# Questions at the Surface of an Hpt Domain

What is being bound, and by what? The target is an Hpt domain from *Faecalibacterium*, a member of a family that relays phosphate groups in bacterial signalling. The binder is a small designed protein of 85 residues.

Target sequence: MNGDYNNVLSRFYDEAMIKRLLGRFIGDTSFRALEQAMAEGDVQAAFNAAHTLRGVCQSLSFTQLCGTLDPITEALRGGNIAAAAADMDKAKREYDVTLSAIRACMEN
Starting binder sequence: SDEEAAQRLMVRLIEVALRGRRELERARRAGGVTPGARRALREVRAAKERVTREMKRRLGEDFAAYAFLIDFIVDEIERMYRALQ

Folding the sequences together gives this model.
């Protein structure tokens, strides 16, 4: 099933589409929403943002960023905002690395 | 599972989009908007609505994980259509 989905999806993309898809990720607000919800102590909003961003990263195969979001998402699913907060610096660093890589790719 | 159902829904949308893309490429070669191009846009928009409705019903909040790609796929077809005008 995953193979069929990935196969069909790959037939849709070309290089220009991939660059436009990556540009859409730069405009995505899910990480900012996660940061804001964490600062406000809003566990449900934080979970929604982290879960959304993880799904986007899975769809784009951003494995490193997805890996940093997994423990955050699961802590928030369990209502443990303190545990999620402990991992946010690592997620922010990886998010910034991902954005930098995308911007470099799009300039070429 | 809910993930398998979501992926099947995504495949349905992508297949409509691929058919639409072929019609839009035919229209580009023909030099403008054709009945096939108009049909392609209508069919992709209808598929977006059906897939979104069913996916929200099955997945609830987990729909958000797919919304990014659904929107991108449909916007790419709309981009191709606008280029004909």
């Amino acid at each position: 099933m995953n193979g069929d989905y990935n196969n069909v999806l790959s037939r849709f993309y070309d290089e220009a589409m991939i660059k436009r898809l990556l540009g859409r990720f730069i405009g995505d607000t899910s990480f900012r929403a996660l940061e804001q919800a964490m600062a406000e102590g809003d566990v449900q909003a934080a979970f929604n943002a982290a879960h959304t961003l993880r799904g986007v990263c899975q769809s784009l195969s951003f494995t490193q960023l997805c890996g940093t979001l997994d423990p955050i998402t699961e802590a928030l699913r369990g209502g443990n905002i303190a545990a999620a907060a402990a991992d946010m610096d690592k997620a922010k660093r990886e998010y910034d690395v991902t954005l930098s890589a995308i911007r470099a790719c799009m300039e070429n | 599972s809910d993930e398998e159902a979501a992926q099947r829904l995504m495949v349905r949308l992508i297949e409509v989009a691929l058919r639409g893309r072929r019609e839009l490429e035919r229209a580009r070669r023909a030099g403008g908007v054709t009945p096939g191009a108009r049909r392609a846009l209508r069919e992709v928009r209808a598929a977006k609505e059906r897939v979104t409705r069913e996916m929200k019903r099955r997945l609830g909040e987990d729909f958000a994980a797919y919304a990014f790609l659904i929107d991108f796929i449909v916007d790419e077809i709309e981009r191709m259509y606008r280029a004909l005008q």

What does the site look like? It is mostly helical. Greasy target residues (Tyr5, Val8, Leu9, Phe12, Met17, Leu21, Phe25, Val56, Leu60) sit among positive ones (Arg11, Arg20, Arg24), with Asp14 adding a negative spot. The binder meets it with helices 1 and 3.

How far can the answers be trusted? Every structure and every binding result here is computed; none comes from an experiment. Whether any of these designs really binds is unknown. Each round tests a change on the incumbent, the best design so far.

## 1. I14R + A17L

On the binder's helix 1, Ile14 packs against the target's Tyr5, Val8 and Leu9, while Ala17 touches Phe12. Up, down or flat: predicted binding after I14R + A17L?

Flat, by the prediction. Arg14 only grazes the target's Arg11, while Leu17 reaches Phe12 and Met17. The binder also shifts: its Gln7, Met10 and Val11 all leave Tyr5, and its Arg21 gains a salt bridge with Asp14. Perhaps the gains offset the losses, but the pair cannot be separated. The incumbent stays.

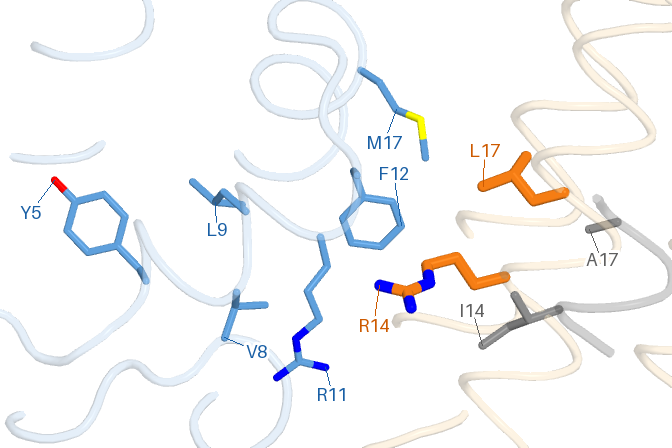
I14R and A17L on the binder, with the old side chains gray, the new ones orange, and target residues including Tyr5, Leu9, Phe12 and Met17 blue. The close-ups each come from a single predicted structure, whose polar contacts are dashed; the description keeps to bonds found in a majority of the models.

## 2. R79W

The binder's Arg79, on helix 3, packs on the target's Arg20 even though both carry positive charge. Is R79W something I'd regret ordering, going by predicted binding?

Probably; binding is predicted to get worse. Trp79 still packs on Arg20, and the awkward pairing of like charges is gone, so the contacts don't explain the drop. The incumbent keeps Arg79.

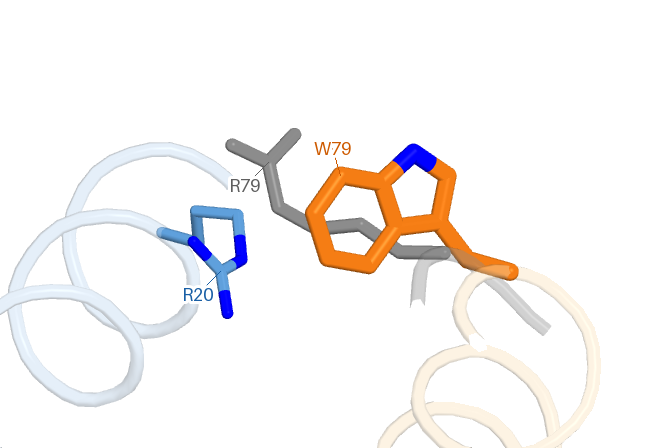
R79W on the binder, beside the target's Arg20.

## 3. D71Y + D75Q

Both binder residues sit on helix 3 near the target's Arg24: Asp71 just brushes it, and Asp75 forms a salt bridge with it. If the D71Y + D75Q variant were made, would it be expected to lose grip on the target?

Yes, its grip is predicted to loosen. Gln75 keeps a hydrogen bond to Arg24, Tyr71 finds no lasting contact, and the binder's Phe68 loses Phe25. A likely reason is the loss of negative charge beside a positive arginine, though the two changes share the blame. The incumbent stands.

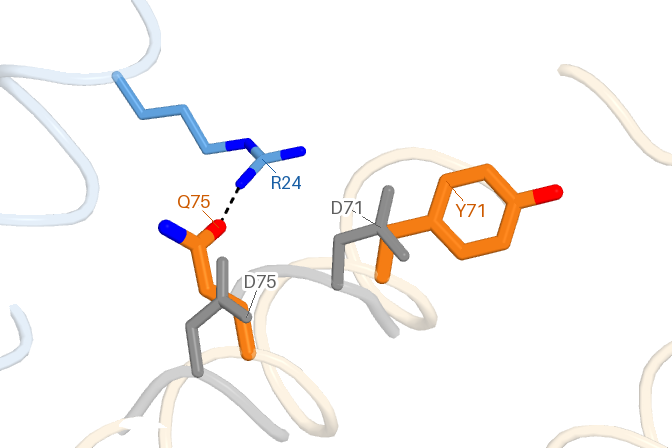
D71Y and D75Q on the binder, beside the target's Arg24.

## 4. E4A + E76Y

The binder's Glu4 (helix 1) packs on the target's Met1. Its Glu76 (helix 3) packs on Phe12 and Arg20 and forms a salt bridge with Arg20. What verdict does the model give E4A + E76Y for binding the target?

Strongly unfavourable; predicted binding falls a long way. Ala4 touches nothing steadily. Tyr76 packs on Met17 and Arg20 but has no charge to offer. Elsewhere, the binder's Phe72 loses Tyr13 and its Val11 gains Val8. The lost salt bridge probably matters, but the pair hides each change's share. The incumbent is unchanged.

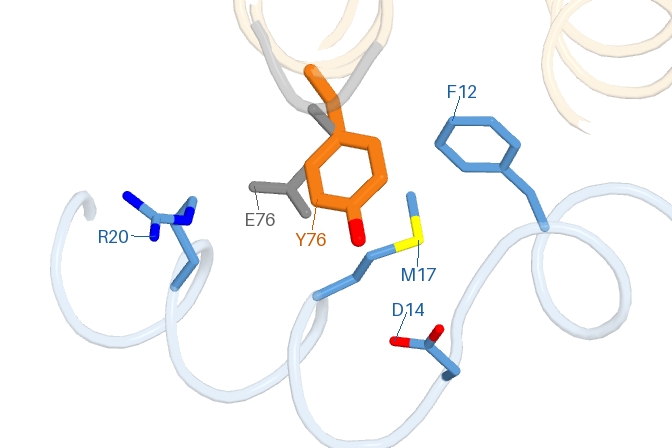
E76Y on the binder, near the target's Phe12, Asp14, Met17 and Arg20.

## 5. L18F + L69I

The binder's Leu18 (helix 1) packs on the target's Arg11 and Phe12; its Leu69 (helix 3) packs on Leu9 and Ser59. Is complex formation with the target predicted to be favoured or disfavoured by L18F + L69I?

Neither; it is predicted to be about unaffected. Phe18 keeps both of Leu18's contacts. Ile69 holds Ser59 but trades Leu9 for Leu21, and the binder's Asp62 drops its hydrogen bond to His51. Swapping one greasy side chain for another plausibly costs little here. Neither change is carried forward.

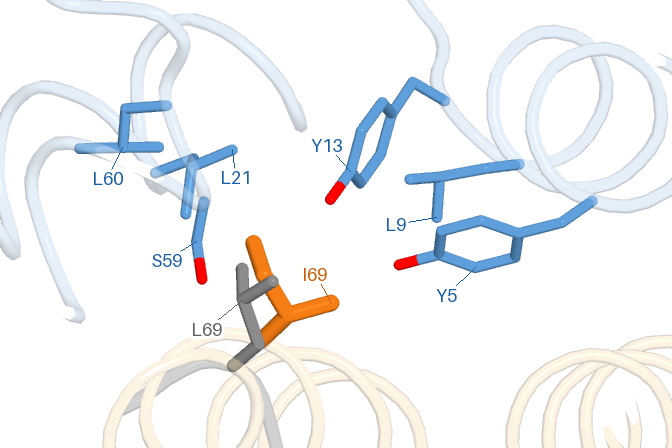
L69I on the binder, near target residues including Leu9, Leu21 and Ser59.

## 6. Q7D

On helix 1, the binder's Gln7 packs on the target's Asn2 and Tyr5 and hydrogen-bonds to Asn2. Would Q7D be a gain or a loss for predicted binding to the target?

Neither one, says the model. The shorter Asp7 keeps Tyr5 and gives up Asn2 entirely, which suggests that the Asn2 contact is worth little. The incumbent keeps Gln7.

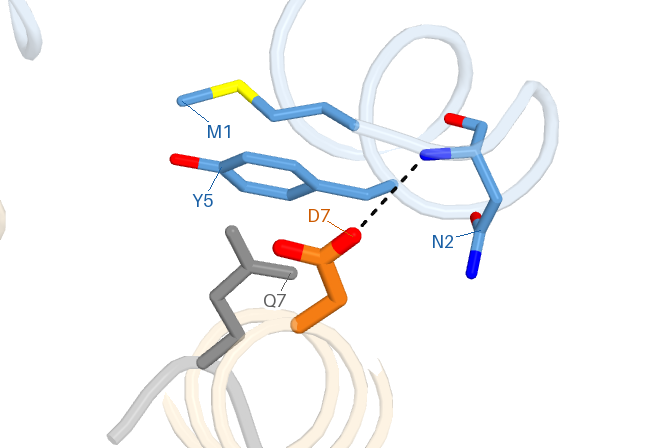
Q7D on the binder, near the target's Met1, Asn2 and Tyr5.

## 7. Q7E

The same Gln7, with the same contacts to Asn2 and Tyr5, now faces a longer acid. Up, down or flat: predicted binding after Q7E?

Flat again in the prediction. Glu7 still packs on both Asn2 and Tyr5, and only the hydrogen bond to Asn2 disappears. That fits the previous round: this bond seems dispensable. Gln7 stays in the incumbent.

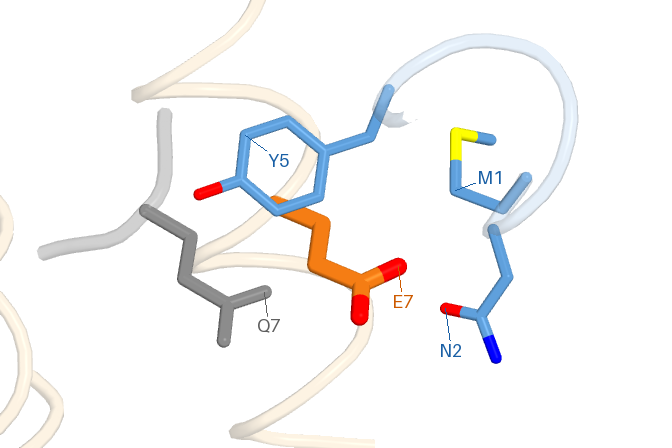
Q7E on the binder, near the target's Met1, Asn2 and Tyr5.

## 8. R21K

The binder's Arg21, on helix 1, hydrogen-bonds to the backbone of the target's Phe12. Is R21K something I'd regret ordering, going by predicted binding?

No, it is predicted to improve binding. Lys21 keeps that hydrogen bond, packs on Phe12 and Met17, and forms a salt bridge with Asp14. The binder's Val11 also picks up Val8. The attraction between lysine and the acidic Asp14 is a likely contributor. The R21K design becomes the incumbent.

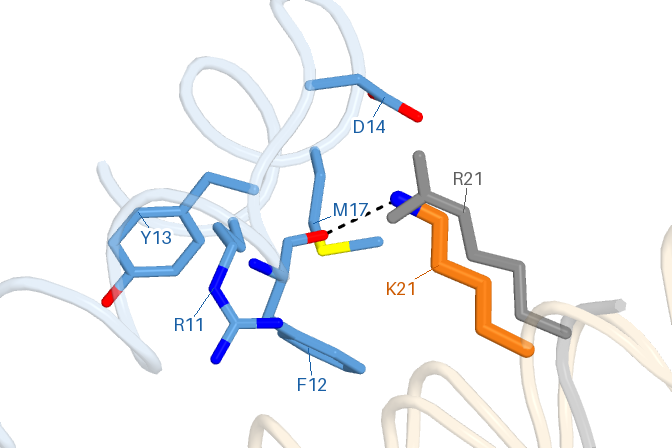
R21K on the binder, near the target's Arg11, Phe12, Tyr13, Asp14 and Met17.

## 9. I14V + F68N

The binder's Ile14 packs on the target's Tyr5, Val8 and Leu9. Its Phe68, on helix 3, packs on Leu21, Arg24, Phe25, Val56 and Leu60. If the I14V + F68N variant were made, would it be expected to lose grip on the target?

Yes, its grip is predicted to loosen greatly. Asn68 keeps only Val56, Val14 loses Tyr5, and the binder's Val11 lets go of Val8. A small polar side chain probably suits this greasy pocket poorly, though I14V may add to the damage. The incumbent remains.

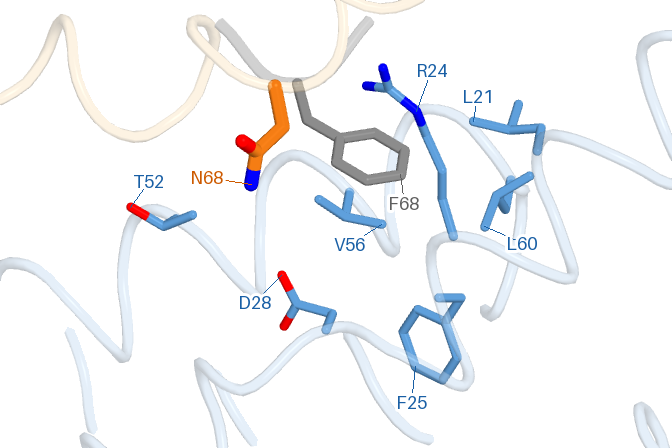
F68N on the binder, near target residues including Leu21, Arg24, Phe25, Val56 and Leu60.

## 10. Q7R + F72L

The binder's Gln7 still touches Asn2 and Tyr5. Its Phe72, on helix 3, packs on the target's Tyr13, Met17, Arg20, Leu21 and Arg24. What verdict does the model give Q7R + F72L for binding the target?

Very unfavourable; predicted binding drops sharply. Leu72 holds only Leu21, Arg7 keeps Tyr5 but not Asn2, and the binder's Val11 loses Val8. Leucine is smaller than phenylalanine and has no aromatic ring, which may explain much of the loss, but Q7R came along too. The incumbent holds.

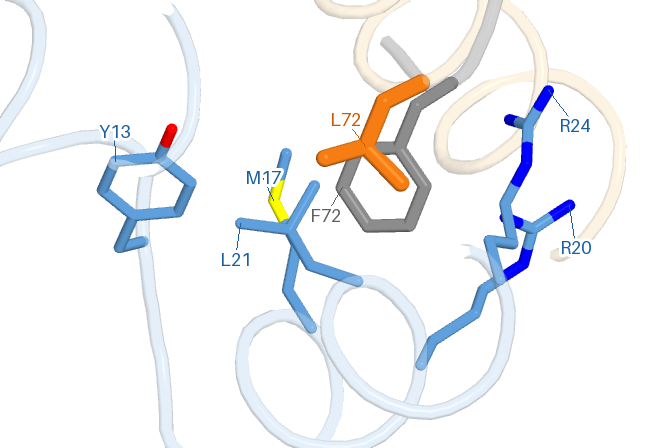
F72L on the binder, near the target's Tyr13, Met17, Arg20, Leu21 and Arg24.

## 11. V11A

On helix 1, the binder's Val11 packs on the target's Tyr5 and Val8. Is complex formation with the target predicted to be favoured or disfavoured by V11A?

Neither; the model sees it as about unaffected. Ala11 keeps Tyr5 but is too small to hold Val8, which the binder's Glu15 now covers, perhaps softening the loss. The binder's Leu69 also leaves Leu9, and its Glu76 leaves Phe12. Val11 stays in the incumbent.

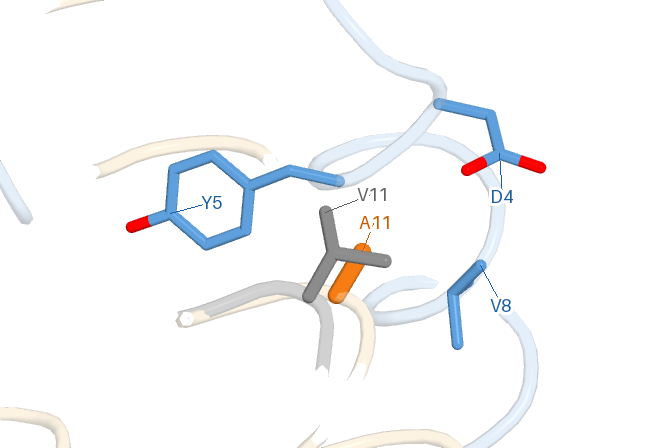
V11A on the binder, near the target's Asp4, Tyr5 and Val8.

## 12. Q7D + A65R

Q7D returns with a partner. The binder's Gln7 touches Asn2 and Tyr5 as before; its Ala65, on helix 3, packs on the target's Gly55. Would Q7D + A65R be a gain or a loss for predicted binding to the target?

A gain, by the prediction. Arg65 packs on Gln58, and its backbone hydrogen-bonds to Ser59. Asp7 merely grazes Tyr5. The binder's Leu69 gains Leu21, while its Glu61 loses a backbone hydrogen bond to His51. Q7D alone was flat on an earlier incumbent, so the longer side chain at 65 is the likelier source of the gain. Both changes enter the new incumbent.

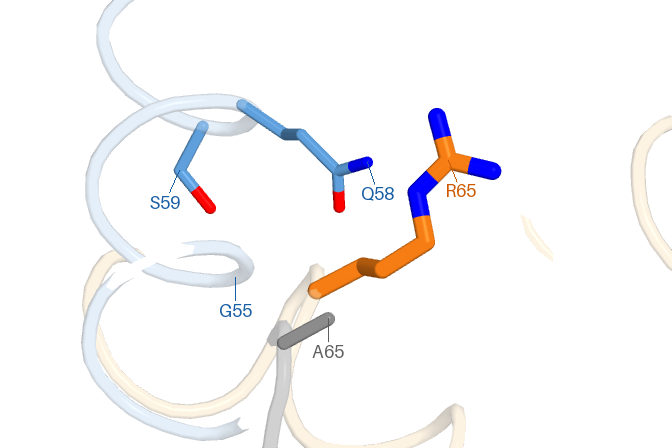
A65R on the binder, near the target's Gly55, Gln58 and Ser59.

## 13. D71S

The binder's Asp71, on helix 3, has only a faint contact with the target's Arg24. Up, down or flat: predicted binding after D71S?

Flat, the model says. Ser71 hydrogen-bonds to Arg24, which may make up for the lost negative charge, and the binder's Lys21 gains Met17. Asp71 stays in the incumbent.

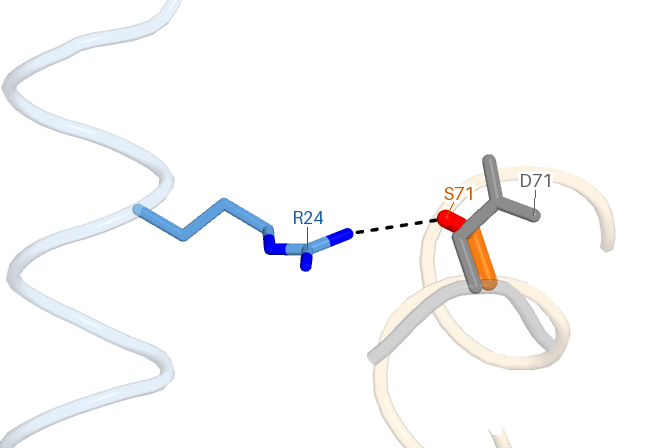
D71S on the binder, beside the target's Arg24.

## 14. E15I + K21F

Both residues are on the binder's helix 1. Glu15 skims the target's Val8; Lys21 packs on Phe12, hydrogen-bonds to its backbone and forms a salt bridge with Asp14. Is E15I + K21F something I'd regret ordering, going by predicted binding?

Very probably; binding is predicted to get far worse. The model cannot settle how this variant would sit on the target, so there are no new contacts to interpret. Phenylalanine has no charge to offer Asp14, a plausible part of the problem, but E15I is not cleared. The incumbent stays.

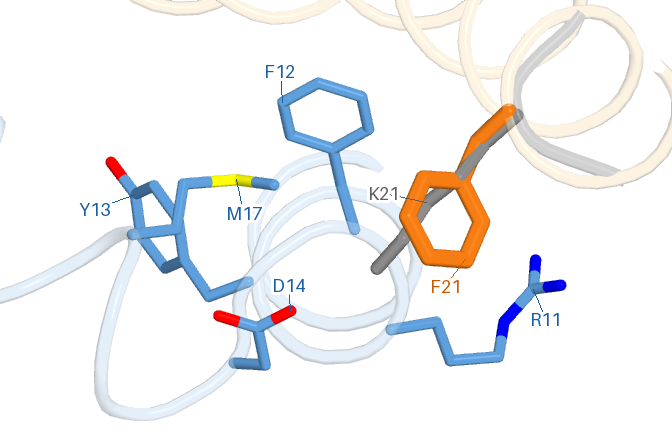
K21F on the binder, laid onto the earlier design's pose, near target residues including Phe12, Asp14 and Met17.

## 15. K21W + R65L

Lys21 has the same contacts as in the last round. The binder's Arg65 packs on the target's Gln58, with a backbone hydrogen bond to Ser59. If the K21W + R65L variant were made, would it be expected to lose grip on the target?

Yes, its grip is predicted to loosen severely. Trp21 hardly meets Phe12, and Leu65 turns to His51 and Gly55. The binder's Glu61, Asp62 and Leu69 gain Phe47, His51 and Tyr5 respectively, but Val11 loses Asp4 and Leu69 loses Leu21. Losing the positive charge opposite Asp14 probably hurts, though R65L shares the result. The incumbent is kept.

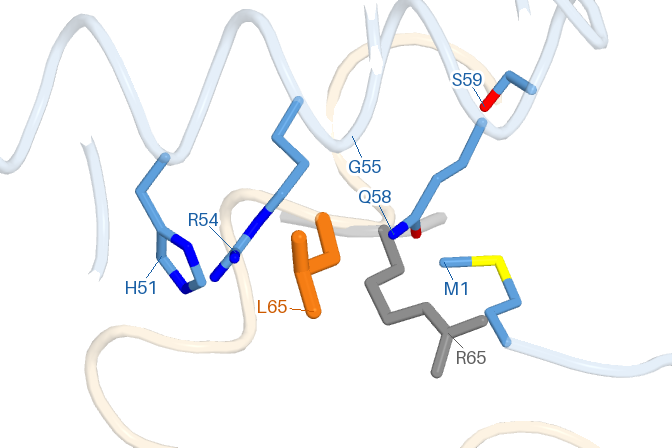
R65L on the binder, near target residues including His51, Gly55, Gln58 and Ser59.

## 16. D7E + A64S

The binder's Asp7 grazes the target's Tyr5. Its Ala64, on helix 3, lies lightly against His51, Gly55 and Val56. What verdict does the model give D7E + A64S for binding the target?

Favourable; predicted binding goes up. Glu7 now packs on Tyr5, and Ser64 keeps its light contacts and adds Ser59. The binder's Arg22 ends up near Arg11, a pairing of like charges. The longer acid's better reach to Tyr5 may help, but the credit cannot be divided. Both changes join the new incumbent.

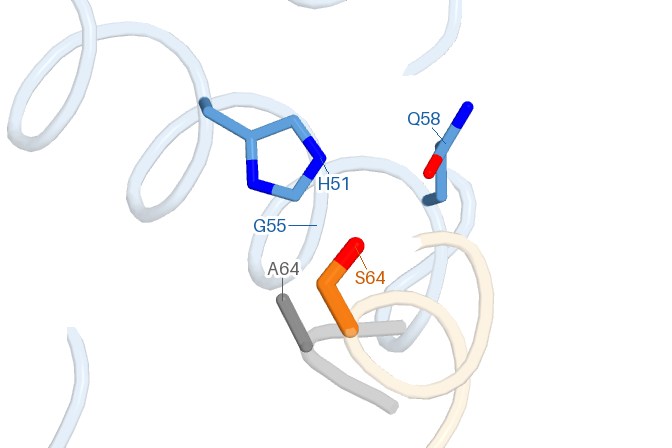
A64S on the binder, near the target's His51, Gly55 and Gln58.

## 17. R8Q

The binder's Arg8, on helix 1, has just a glancing contact with the target's Met1. Is complex formation with the target predicted to be favoured or disfavoured by R8Q?

Neither; the prediction is about level. Gln8 makes no lasting contact, and there was probably little to lose. The incumbent keeps Arg8.

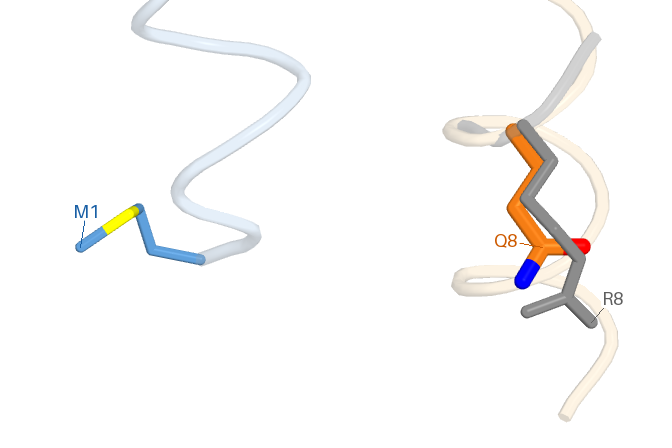
R8Q on the binder, beside the target's Met1.

## 18. L18A

The binder's Leu18, on helix 1, packs on the target's Arg11 and Phe12. Would L18A be a gain or a loss for predicted binding to the target?

Neither one, in the model's view. Ala18 only skims Phe12, and the binder's Lys21 and Glu76 lose their packing there. But Ile14 moves onto Phe12, which may compensate, and Arg22 is no longer close to Arg11. Leu18 stays.

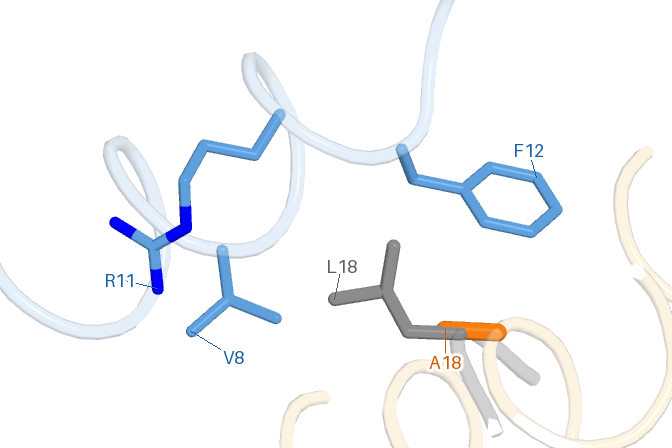
L18A on the binder, near the target's Val8, Arg11 and Phe12.

## Where does this leave the design?

The best design is the incumbent from round 16. It differs from the start by Q7E + R21K + A64S + A65R, and its binding is predicted to be far better.

Final binder sequence: SDEEAAERLMVRLIEVALRGKRELERARRAGGVTPGARRALREVRAAKERVTREMKRRLGEDFSRYAFLIDFIVDEIERMYRALQ

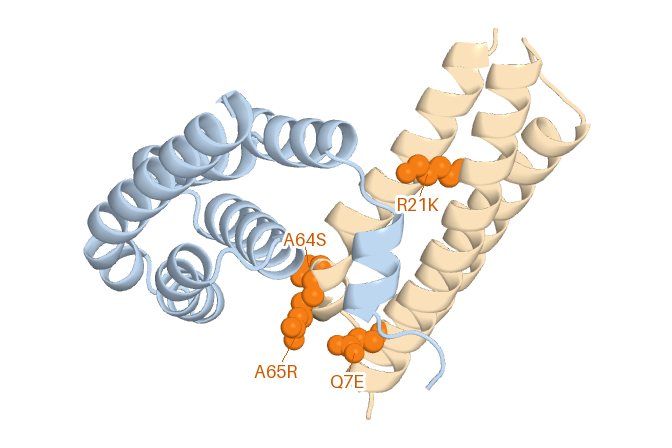
The whole final complex, with the target pale blue, the binder pale orange, and the side chains that differ from the start as orange spheres.

## What does this target want from a binder?

Which positions seem to carry the interface? On helix 3, the predictions favor large aromatics at 68 and 72, where phenylalanine covers a greasy patch edged by arginines. Replacing either goes with a steep predicted loss, though each time alongside another change.

Where does charge belong? Position 21 favors lysine, facing Asp14: it beats arginine in a clean comparison, and the pairs containing phenylalanine or tryptophan there do far worse. Acids at 75 and 76 suit Arg24 and Arg20, again judged only from pairs. At 65, a long arginine looks better than alanine, and leucine appears only in a losing pair.

What is forgiving? Position 7 accepts glutamine, aspartate or glutamate about equally when changed alone; arginine there is tested only in a losing pair. R8Q, V11A, L18A and D71S are each predicted to be neutral, so these positions offer room for other needs.

What should be avoided? The predictions warn against small or polar side chains in the aromatic patch, uncharged ones opposite Asp14, and tryptophan at 79, for reasons the contacts don't show. Positions 14, 17 and 64 stay open, since they were changed only in company.